# A minibinder against an RNA-binding protein from Parvibaculaceae

Target sequence: MTPEHTRSDSRASGKKSPERTCIATGETGTPASLIRFAIGPEGEVVADLEGKLPGRGIWVSARREAIEKAVAKGLFARAARRSVKAPADLADQVEAGLRRRVLALLGLARKAGQLMAGLAKVEDTAAKAHVVALFLASDAGAEGQRNAGALSARTNAPVVTAFSAEQLGLALGRPNVVHAALTAGGAARKGPARQMSQPGAQERGNAEGGLASGAPVRDKLSRLILDEVGRLQGFLGGA

Starting binder sequence: DDDDDLEAELFEALLRQLAREIKKRRASDDSDDDSDEIEEKLYREAWEIYKSNGGSFKEFIAQLKQYAR

A model of the two together, with the target as the first chain:
């Protein structure tokens, strides 16, 4: 028997992106703004950053304080309707997991030719391709910060500062990386496929974030990276 | 021995089936009570095998993530 409330909580009409409700704050969002938790067979509360763990998902906003509240107030047990083992450092585990996941995906993007490292290369890439995110080392000096700001203004891409130069370097196979750029997959840059338009045409005008930016698109890698960066930024965004 | 081989084959089959259910849920971008129950049953069965062979929960989760990749 499913637990109650399903019918009284009519989220509406159904064909939109699935929304989830945070057990700590009551906020709703898509999986891109939330962290899924699974409960293991012996009550273990486990962050499921990739959606790869079984069972009913328990969702918390991708913010440190929301997870800390859920742990402190026993909200995982309430949501699971059983006793659970929620580690006191669960929020630290989530932050570390999000960081590892983004860095691993950046390594894949480099191998796919979608991530360029180094200021000169990033500037060249910004002139020639659609940059969807910029990475600036967290320990960059004032010159690095100014350069990233100029690149961001030119590309309209967000700047991600969650990683040190050493961490970015390790992910990219270099000693240190102060600047890196993630490019969109090439759909928006293809010549005859410039329209991208399916015969319907309407979706051209509604590409997410604008007409040219529909590109991340088919390789899914850029889309996944942007989603994970968003979760990490939200998690760190007590700024 | 032969019992160990059969148990390993069952464990792998359970993980493959569980991974298929998880991937199906991820593709629909939604879950329902029926899929949750199937996933939880497969999860418990696979864990009982892994645990009975001395495996840790952390290692079990790592293996499951590989299959659900």
């Amino acid at each position: 028997m499913t637990p109650e409330h399903t019918r009284s909580d009519s989220r509406a009409s159904g064909k939109k992106s699935p929304e989830r409700t945070c057990i700590a704050t009551g906020e709703t969002g898509t999986p891109a703004s939330l962290i899924r938790f699974a409960i293991g067979p012996e009550g273990e509360v486990v962050a499921d950053l990739e959606g790869k763990l079984p069972g009913r998902g328990i969702w918390v906003s991708a913010r440190r304080e929301a997870i800390e509240k859920a742990v402190a107030k026993g909200l995982f047990a309430r949501a699971a309707r059983r006793s659970v083992k929620a580690p006191a450092d669960l929020a630290d585990q989530v932050e570390a997991g999000l960081r590892r996941r983004v860095l691993a995906l950046l390594g894949l993007a480099r191998k796919a030719g979608q991530l360029m490292a180094g200021l000169a290369k990033v500037e060249d890439t910004a002139a020639k391709a659609h940059v969807v995110a910029l990475f600036l080392a967290s320990d960059a000096g004032a010159e690095g910060q100014r350069n990233a700001g100029a690149l961001s203004a030119r590309t309209n891409a967000p700047v991600v500062t969650a990683f040190s130069a050493e961490q970015l370097g390790l992910a990219l196979g270099r000693p240190n990386v102060v600047h890196a750029a993630l490019t969109a997959g090439g759909a928006a840059r293809k010549g005859p496929a410039r329209q991208m338009s399916q015969p319907g045409a309407q979706e051209r005008g509604n590409a997410e974030g604008g007409l040219a930016s529909g590109a991340p698109v088919r390789d899914k890698l850029s889309r996944l990276i942007l989603d994970e960066v968003g979760r990490l930024q939200g998690f760190l965004g007590g700024a | 021995d032969d019992d160990d081989d059969l148990e390993a084959e069952l464990f792998e089959a359970l993980l493959r089936q569980l991974a298929r259910e998880i991937k199906k849920r991820r593709a629909s971008d939604d879950s329902d009570d029926d899929s949750d129950e199937i996933e939880e049953k497969l999860y418990r069965e696979a864990w009982e095998i892994y645990k009975s062979n001395g495996g840790s929960f952390k290692e079990f989760i790592a293996q499951l993530k590989q299959y659900a990749r």

The target is an RNA-binding protein from Parvibaculaceae, or possibly one domain of it. The site centres on two stretches: Gly40 to Val46, which includes a loop at Pro41 and Glu42, and the loop from Gly51 to Arg56. The binder has 69 residues and meets this surface with three helices.

All structures here, and all gains and losses in binding, are computed rather than measured. Each step mutates the parent, the best design so far, and is compared with it.

## The binder's faces toward Gly51 and Pro41

The first step combines R26V and W47L, and predicted binding is far looser than the parent's. In the parent, Arg26 on helix 1 rests against target Gly51, while Trp47 on helix 2 packs against target Pro41 and hydrogen-bonds to Glu42. A leucine side chain cannot donate that bond. However, the variant has no reliable pose, and neither mutation can be blamed individually.

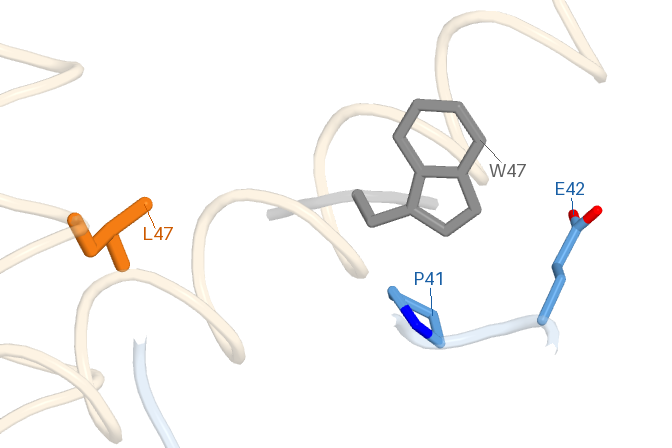
W47L near target Pro41 and Glu42, laid onto the parent's pose, with the old side chain gray, the new one orange and target residues blue. Each close-up shows one of several predicted models, with close polar atoms joined by dashes; some don't hold up in repeat predictions, and the text doesn't count them.

R26F, Y43H and L64F together bring a large predicted impairment. The parent's Tyr43 covers target Gly40, Pro41 and Pro54, and its Leu64, on helix 3, also meets Pro54. Changing both may disturb the fit around that proline, but the modelled complex is too uncertain to show this.

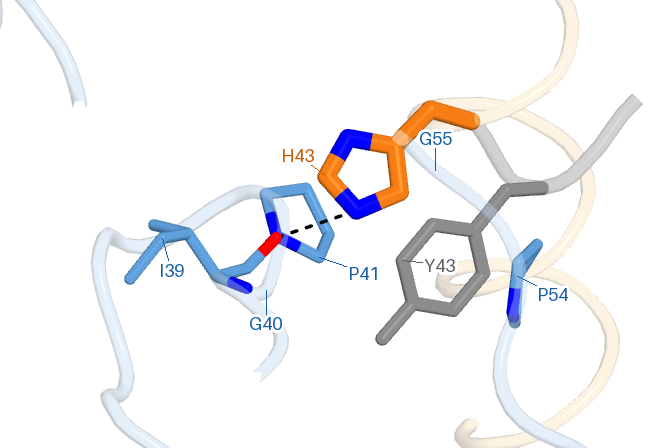
Y43H beside target Gly40, Pro41 and Pro54.

If we introduce R26F with Y43E, we again see much looser predicted binding, and no trustworthy pose. Glutamate would put a charge where the tyrosine ring covers a largely nonpolar patch, a plausible cost. Phe26 appears in both this variant and the previous one, however, and could also contribute.

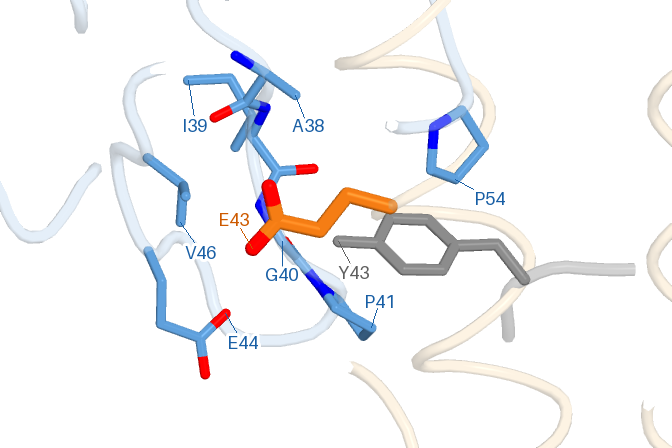
Y43E near target Gly40, Pro41 and Pro54, laid onto the parent's pose.

## Around the target's Gly51–Arg56 loop

With D33E, the binder's predicted hold is essentially unchanged. Asp33, on helix 2, forms a salt bridge with target Arg56, whereas the longer glutamate finds no stable partner. That bridge seems to contribute little here, and the aspartate stays.

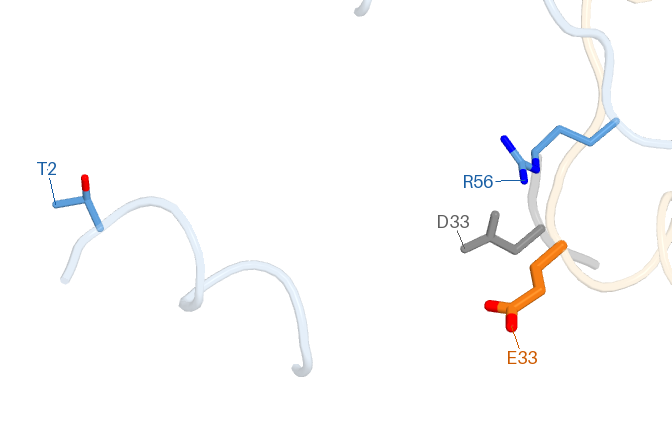
D33E with target Thr2 and Arg56.

Taking the parent as the baseline, I22V keeps predicted affinity about level. Ile22 on helix 1 touches target Lys52 and Pro54, and valine, one carbon smaller, retains only Pro54. The Lys52 contact appears dispensable, but the starting design remains the parent.

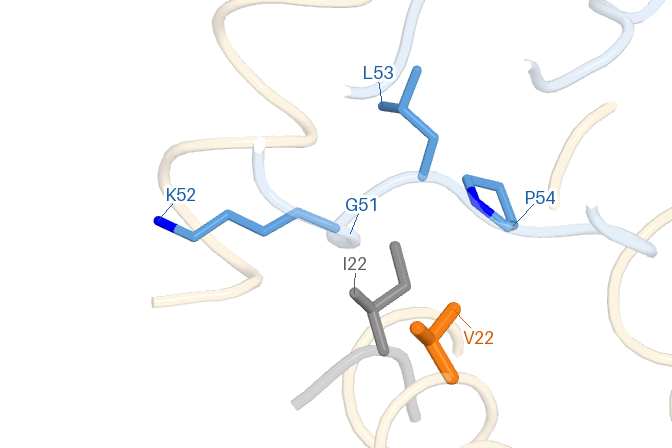
I22V against target Gly51, Lys52, Leu53 and Pro54.

Judged against that parent, D36Y confers improved binding in the model. Asp36 on helix 2 packs against target Arg56 and forms a salt bridge with it. Tyrosine gives up the charge pairing but lies against both Gly55 and Arg56. An aromatic ring can cover exposed glycine backbone and the flat end of an arginine, which may explain the gain. Although binder Arg26 loses its packing on target Gly51, and binder Lys65 its packing on target Lys52, this variant becomes the parent.

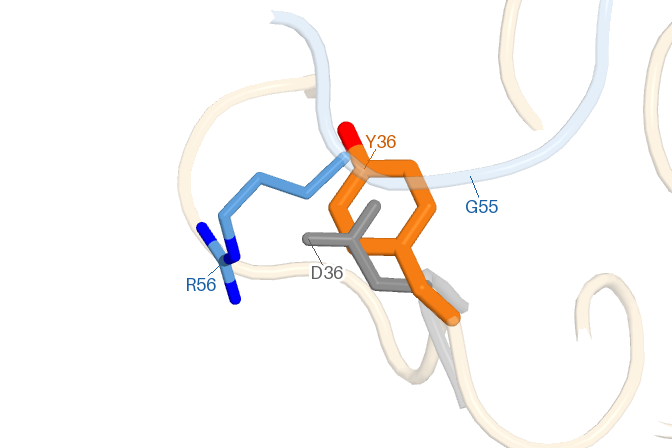
D36Y beside target Gly55 and Arg56.

## The rim of the interface

The next mutation, S31E, is predicted to be indistinguishable from the parent. Ser31, in the loop after helix 1, has no lasting contact with the target. Glutamate forms a salt bridge with target Arg20, as now does binder Asp29. Exposed charge pairs compete with water, which may be why these bring no evident benefit, and the mutation is dropped.

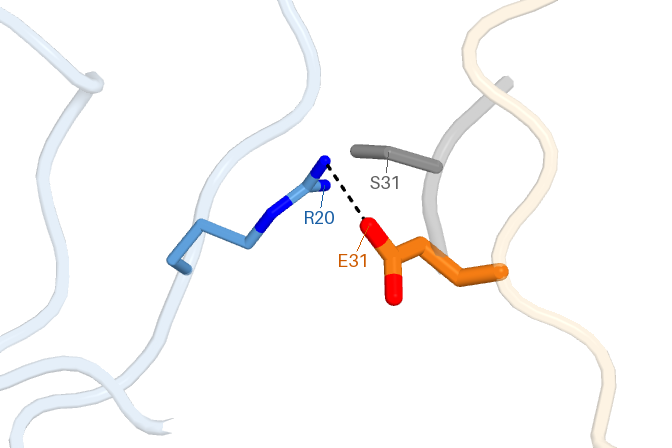
S31E with target Arg20.

R26I is likewise a wash for predicted binding. In this parent, Arg26 only grazes target Glu50, Gly51 and Lys52, and isoleucine just brushes the last two. Neither side chain seems to engage enough to matter, and arginine is retained.

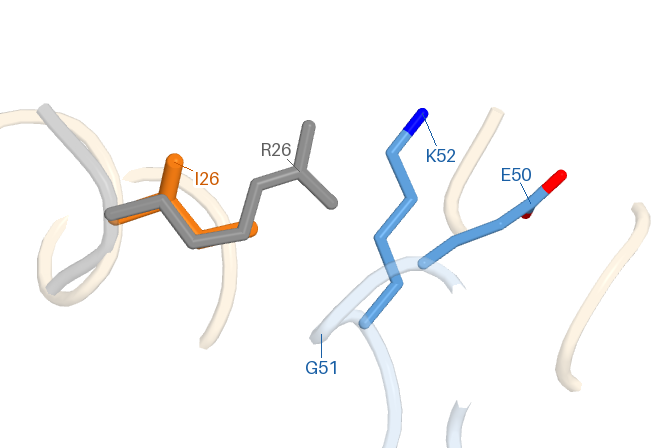
R26I near target Glu50, Gly51 and Lys52.

## The surface between Pro41 and Pro54

If we introduce Y43I, the model gives looser binding. Tyr43 spans target Gly40, Pro41 and Pro54, while isoleucine keeps the prolines but misses Gly40. A shorter side chain that branches near the backbone probably fills this space less well, so hydrophobicity alone seems insufficient.

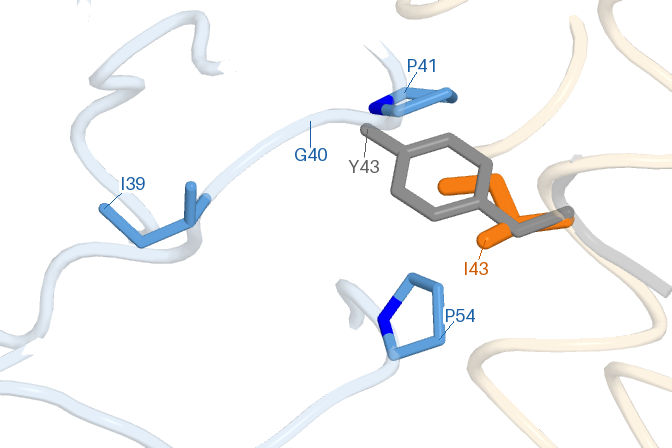
Y43I beside target Gly40, Pro41 and Pro54.

With I22V and Y43M, the predicted hold tightens, and both mutations pass into the parent. Met43 meets the same three target residues as tyrosine. Val22 keeps target Lys52 and Pro54 but loses the Leu53 contact that isoleucine makes in this background. Long, flexible methionine may mould to the prolines better than a rigid ring or a branched chain. The earlier neutral result for I22V fits that reading, but it came from a different parent, so the gain belongs to the pair.

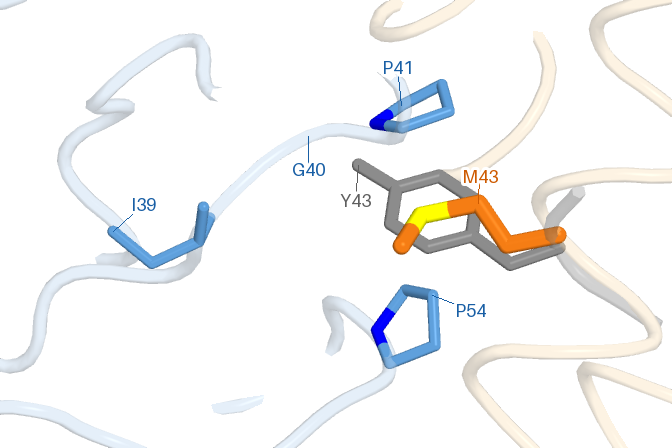
Y43M beside target Gly40, Pro41 and Pro54.

## The amino terminus and the approach to helix 3

Relative to the new parent, D3N with S56T leaves computed affinity at baseline. Binder position 3 lies at the start of helix 1, and position 56 in the loop before helix 3. Neither touches the target consistently before or after mutation, and neither change is kept.

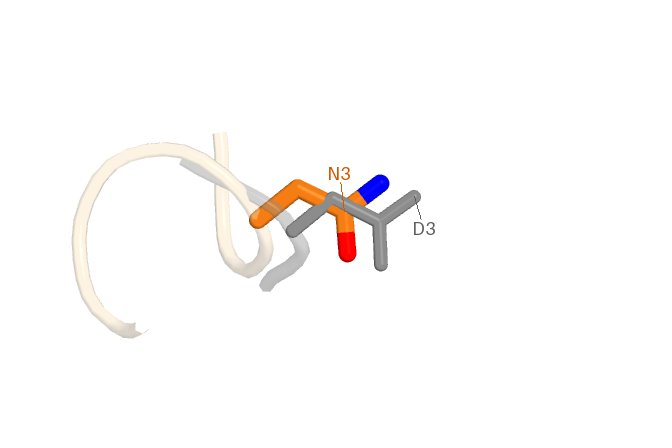
D3N, with no target residue close enough to be drawn.

Judged against the same parent, M43Y with F57R greatly diminishes predicted binding. The restored Tyr43 touches the same target residues as methionine. Phe57, on helix 3, packs against target Gly40, Glu44 and Val46, whereas arginine keeps only Glu44, forming a salt bridge with it. Binder Trp47 also loses its hydrogen bond to target Glu42. Since earlier parents accommodate Tyr43, the lost phenylalanine packing is the likelier cause, though this step does not isolate it.

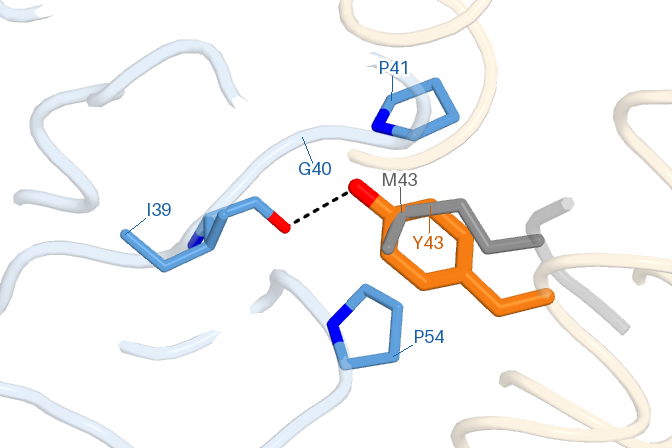
M43Y beside target Gly40, Pro41 and Pro54.

## Along the target's Lys52–Gly55 segment

The variant combining R26L, E40D and A68L is predicted to bind more tightly, and becomes the parent. Leu26 packs against target Lys52, which arginine only skimmed. Leu68, on helix 3, meets target Leu53, where alanine met Lys52. Binder Asp40 remains marginal, brushing target Gly55 where glutamate brushed both Gly55 and Arg56.

The pose also shifts. Binder Arg44 gains target Pro41, Met43 leaves target Gly40, and binder Ile61 and Leu64 leave target Leu53. The two leucines may supply better nonpolar packing along the loop, but their effects cannot be separated from E40D or from the shift.

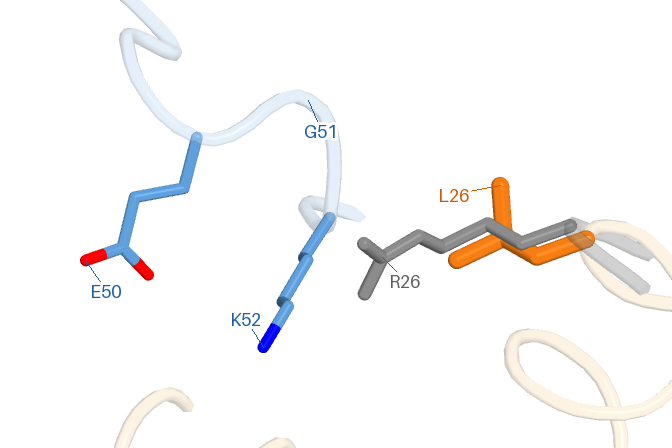
R26L near target Glu50, Gly51 and Lys52.

## The charged residues of helix 2

D33E, E39Q and R44Q together bring a predicted impairment and are not adopted. Glu33 preserves the salt bridge to target Arg56. Gln39 keeps the hydrogen bond to the backbone of target Gly55 but loses glutamate's packing on Pro54. Binder Gln44 scarcely reaches target Pro41, which arginine packed against, and Leu26 comes away from target Lys52. Thinner coverage of both prolines could account for the decline.

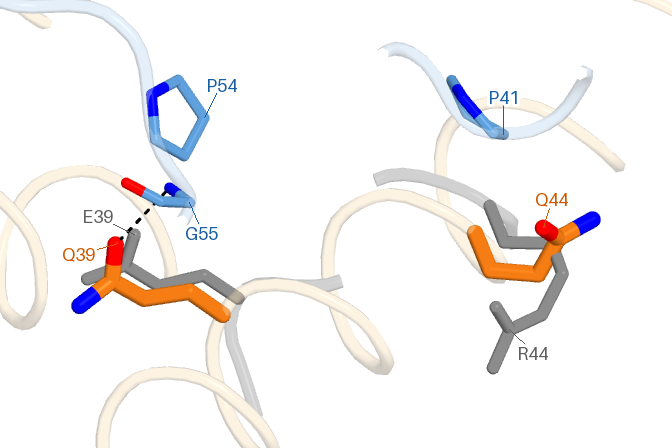
E39Q and R44Q with target Pro41, Pro54 and Gly55.

If we introduce K51Y, predicted binding becomes far looser. Binder Lys51 forms a salt bridge with target Glu42, and tyrosine makes no persistent contact in its place. Binder Glu48 no longer lies near Glu42 either, but relief from that like-charge pairing evidently does not compensate. As a single mutation, this suggests that the lysine's charge pairing matters considerably.

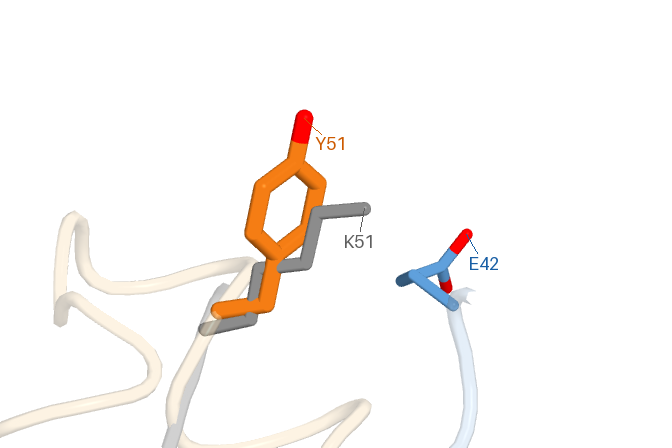
K51Y with target Glu42.

With D33E alone on this parent, the predicted hold is unchanged, and aspartate stays. Here both acids form the salt bridge with target Arg56. This suggests that the earlier triple mutant's decline involves E39Q, R44Q or both.

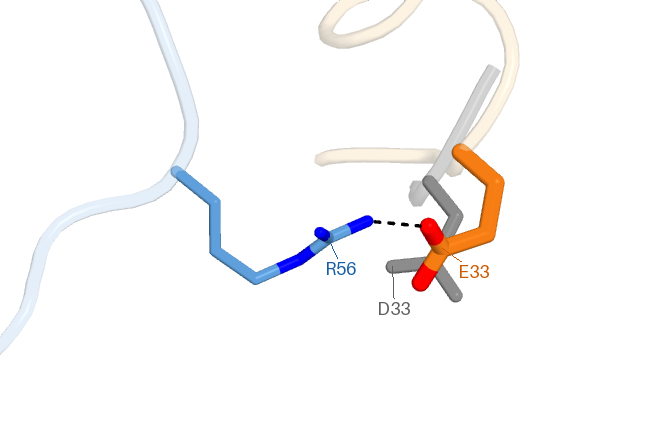
D33E with target Arg56.

## What the target wants from a binder

The best design carries I22V, R26L, D36Y, E40D, Y43M and A68L. It is predicted to bind far better than the starting design, with a confidently modelled interface.

Final binder sequence: DDDDDLEAELFEALLRQLAREVKKRLASDDSDDDSYEIEDKLMREAWEIYKSNGGSFKEFIAQLKQYLR

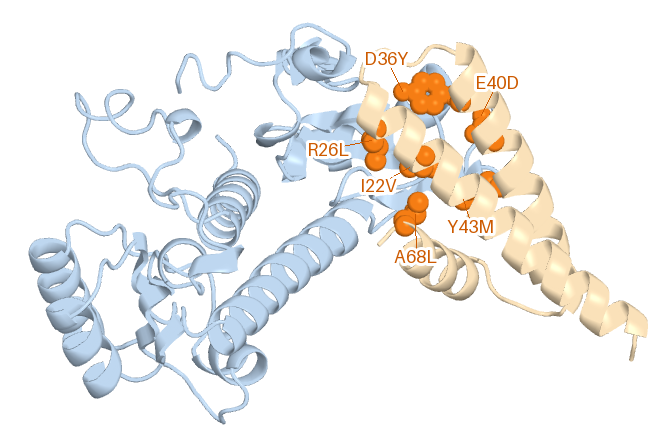
The final complex, with the target pale blue, the binder pale orange and side chains that differ from the start as orange spheres.

The predictions favor nonpolar coverage of the target's two prolines. Binder Leu18, Val22 and Leu64 gather on Pro54, and Met43 spans Pro54 and Pro41. Position 43 seems to need a long, uncharged side chain such as methionine or tyrosine. Binder Trp47 and Phe57 provide aromatic packing around target Pro41, with Phe57 extending to Val46. Tyrosine is preferred to aspartate at binder position 36, against target Gly55 and Arg56. Leucines at 26 and 68, facing target Lys52 and Leu53, are supported only as part of a combination.

Among polar contacts, the clearest predicted need is binder Lys51 opposite target Glu42. The final model also retains hydrogen bonds from binder Trp47 to target Glu42, and from binder Arg25 and Glu39 to the backbone of target Leu53 and Gly55. Salt bridges from binder positions 31 and 33 appear to add little.

The predictions argue against replacing Lys51 with tyrosine or placing isoleucine at 43. With less certainty, since these changes come in combinations, they also discourage a charge at binder position 43 or 57, the removal of Trp47, and glutamines at 39 and 44.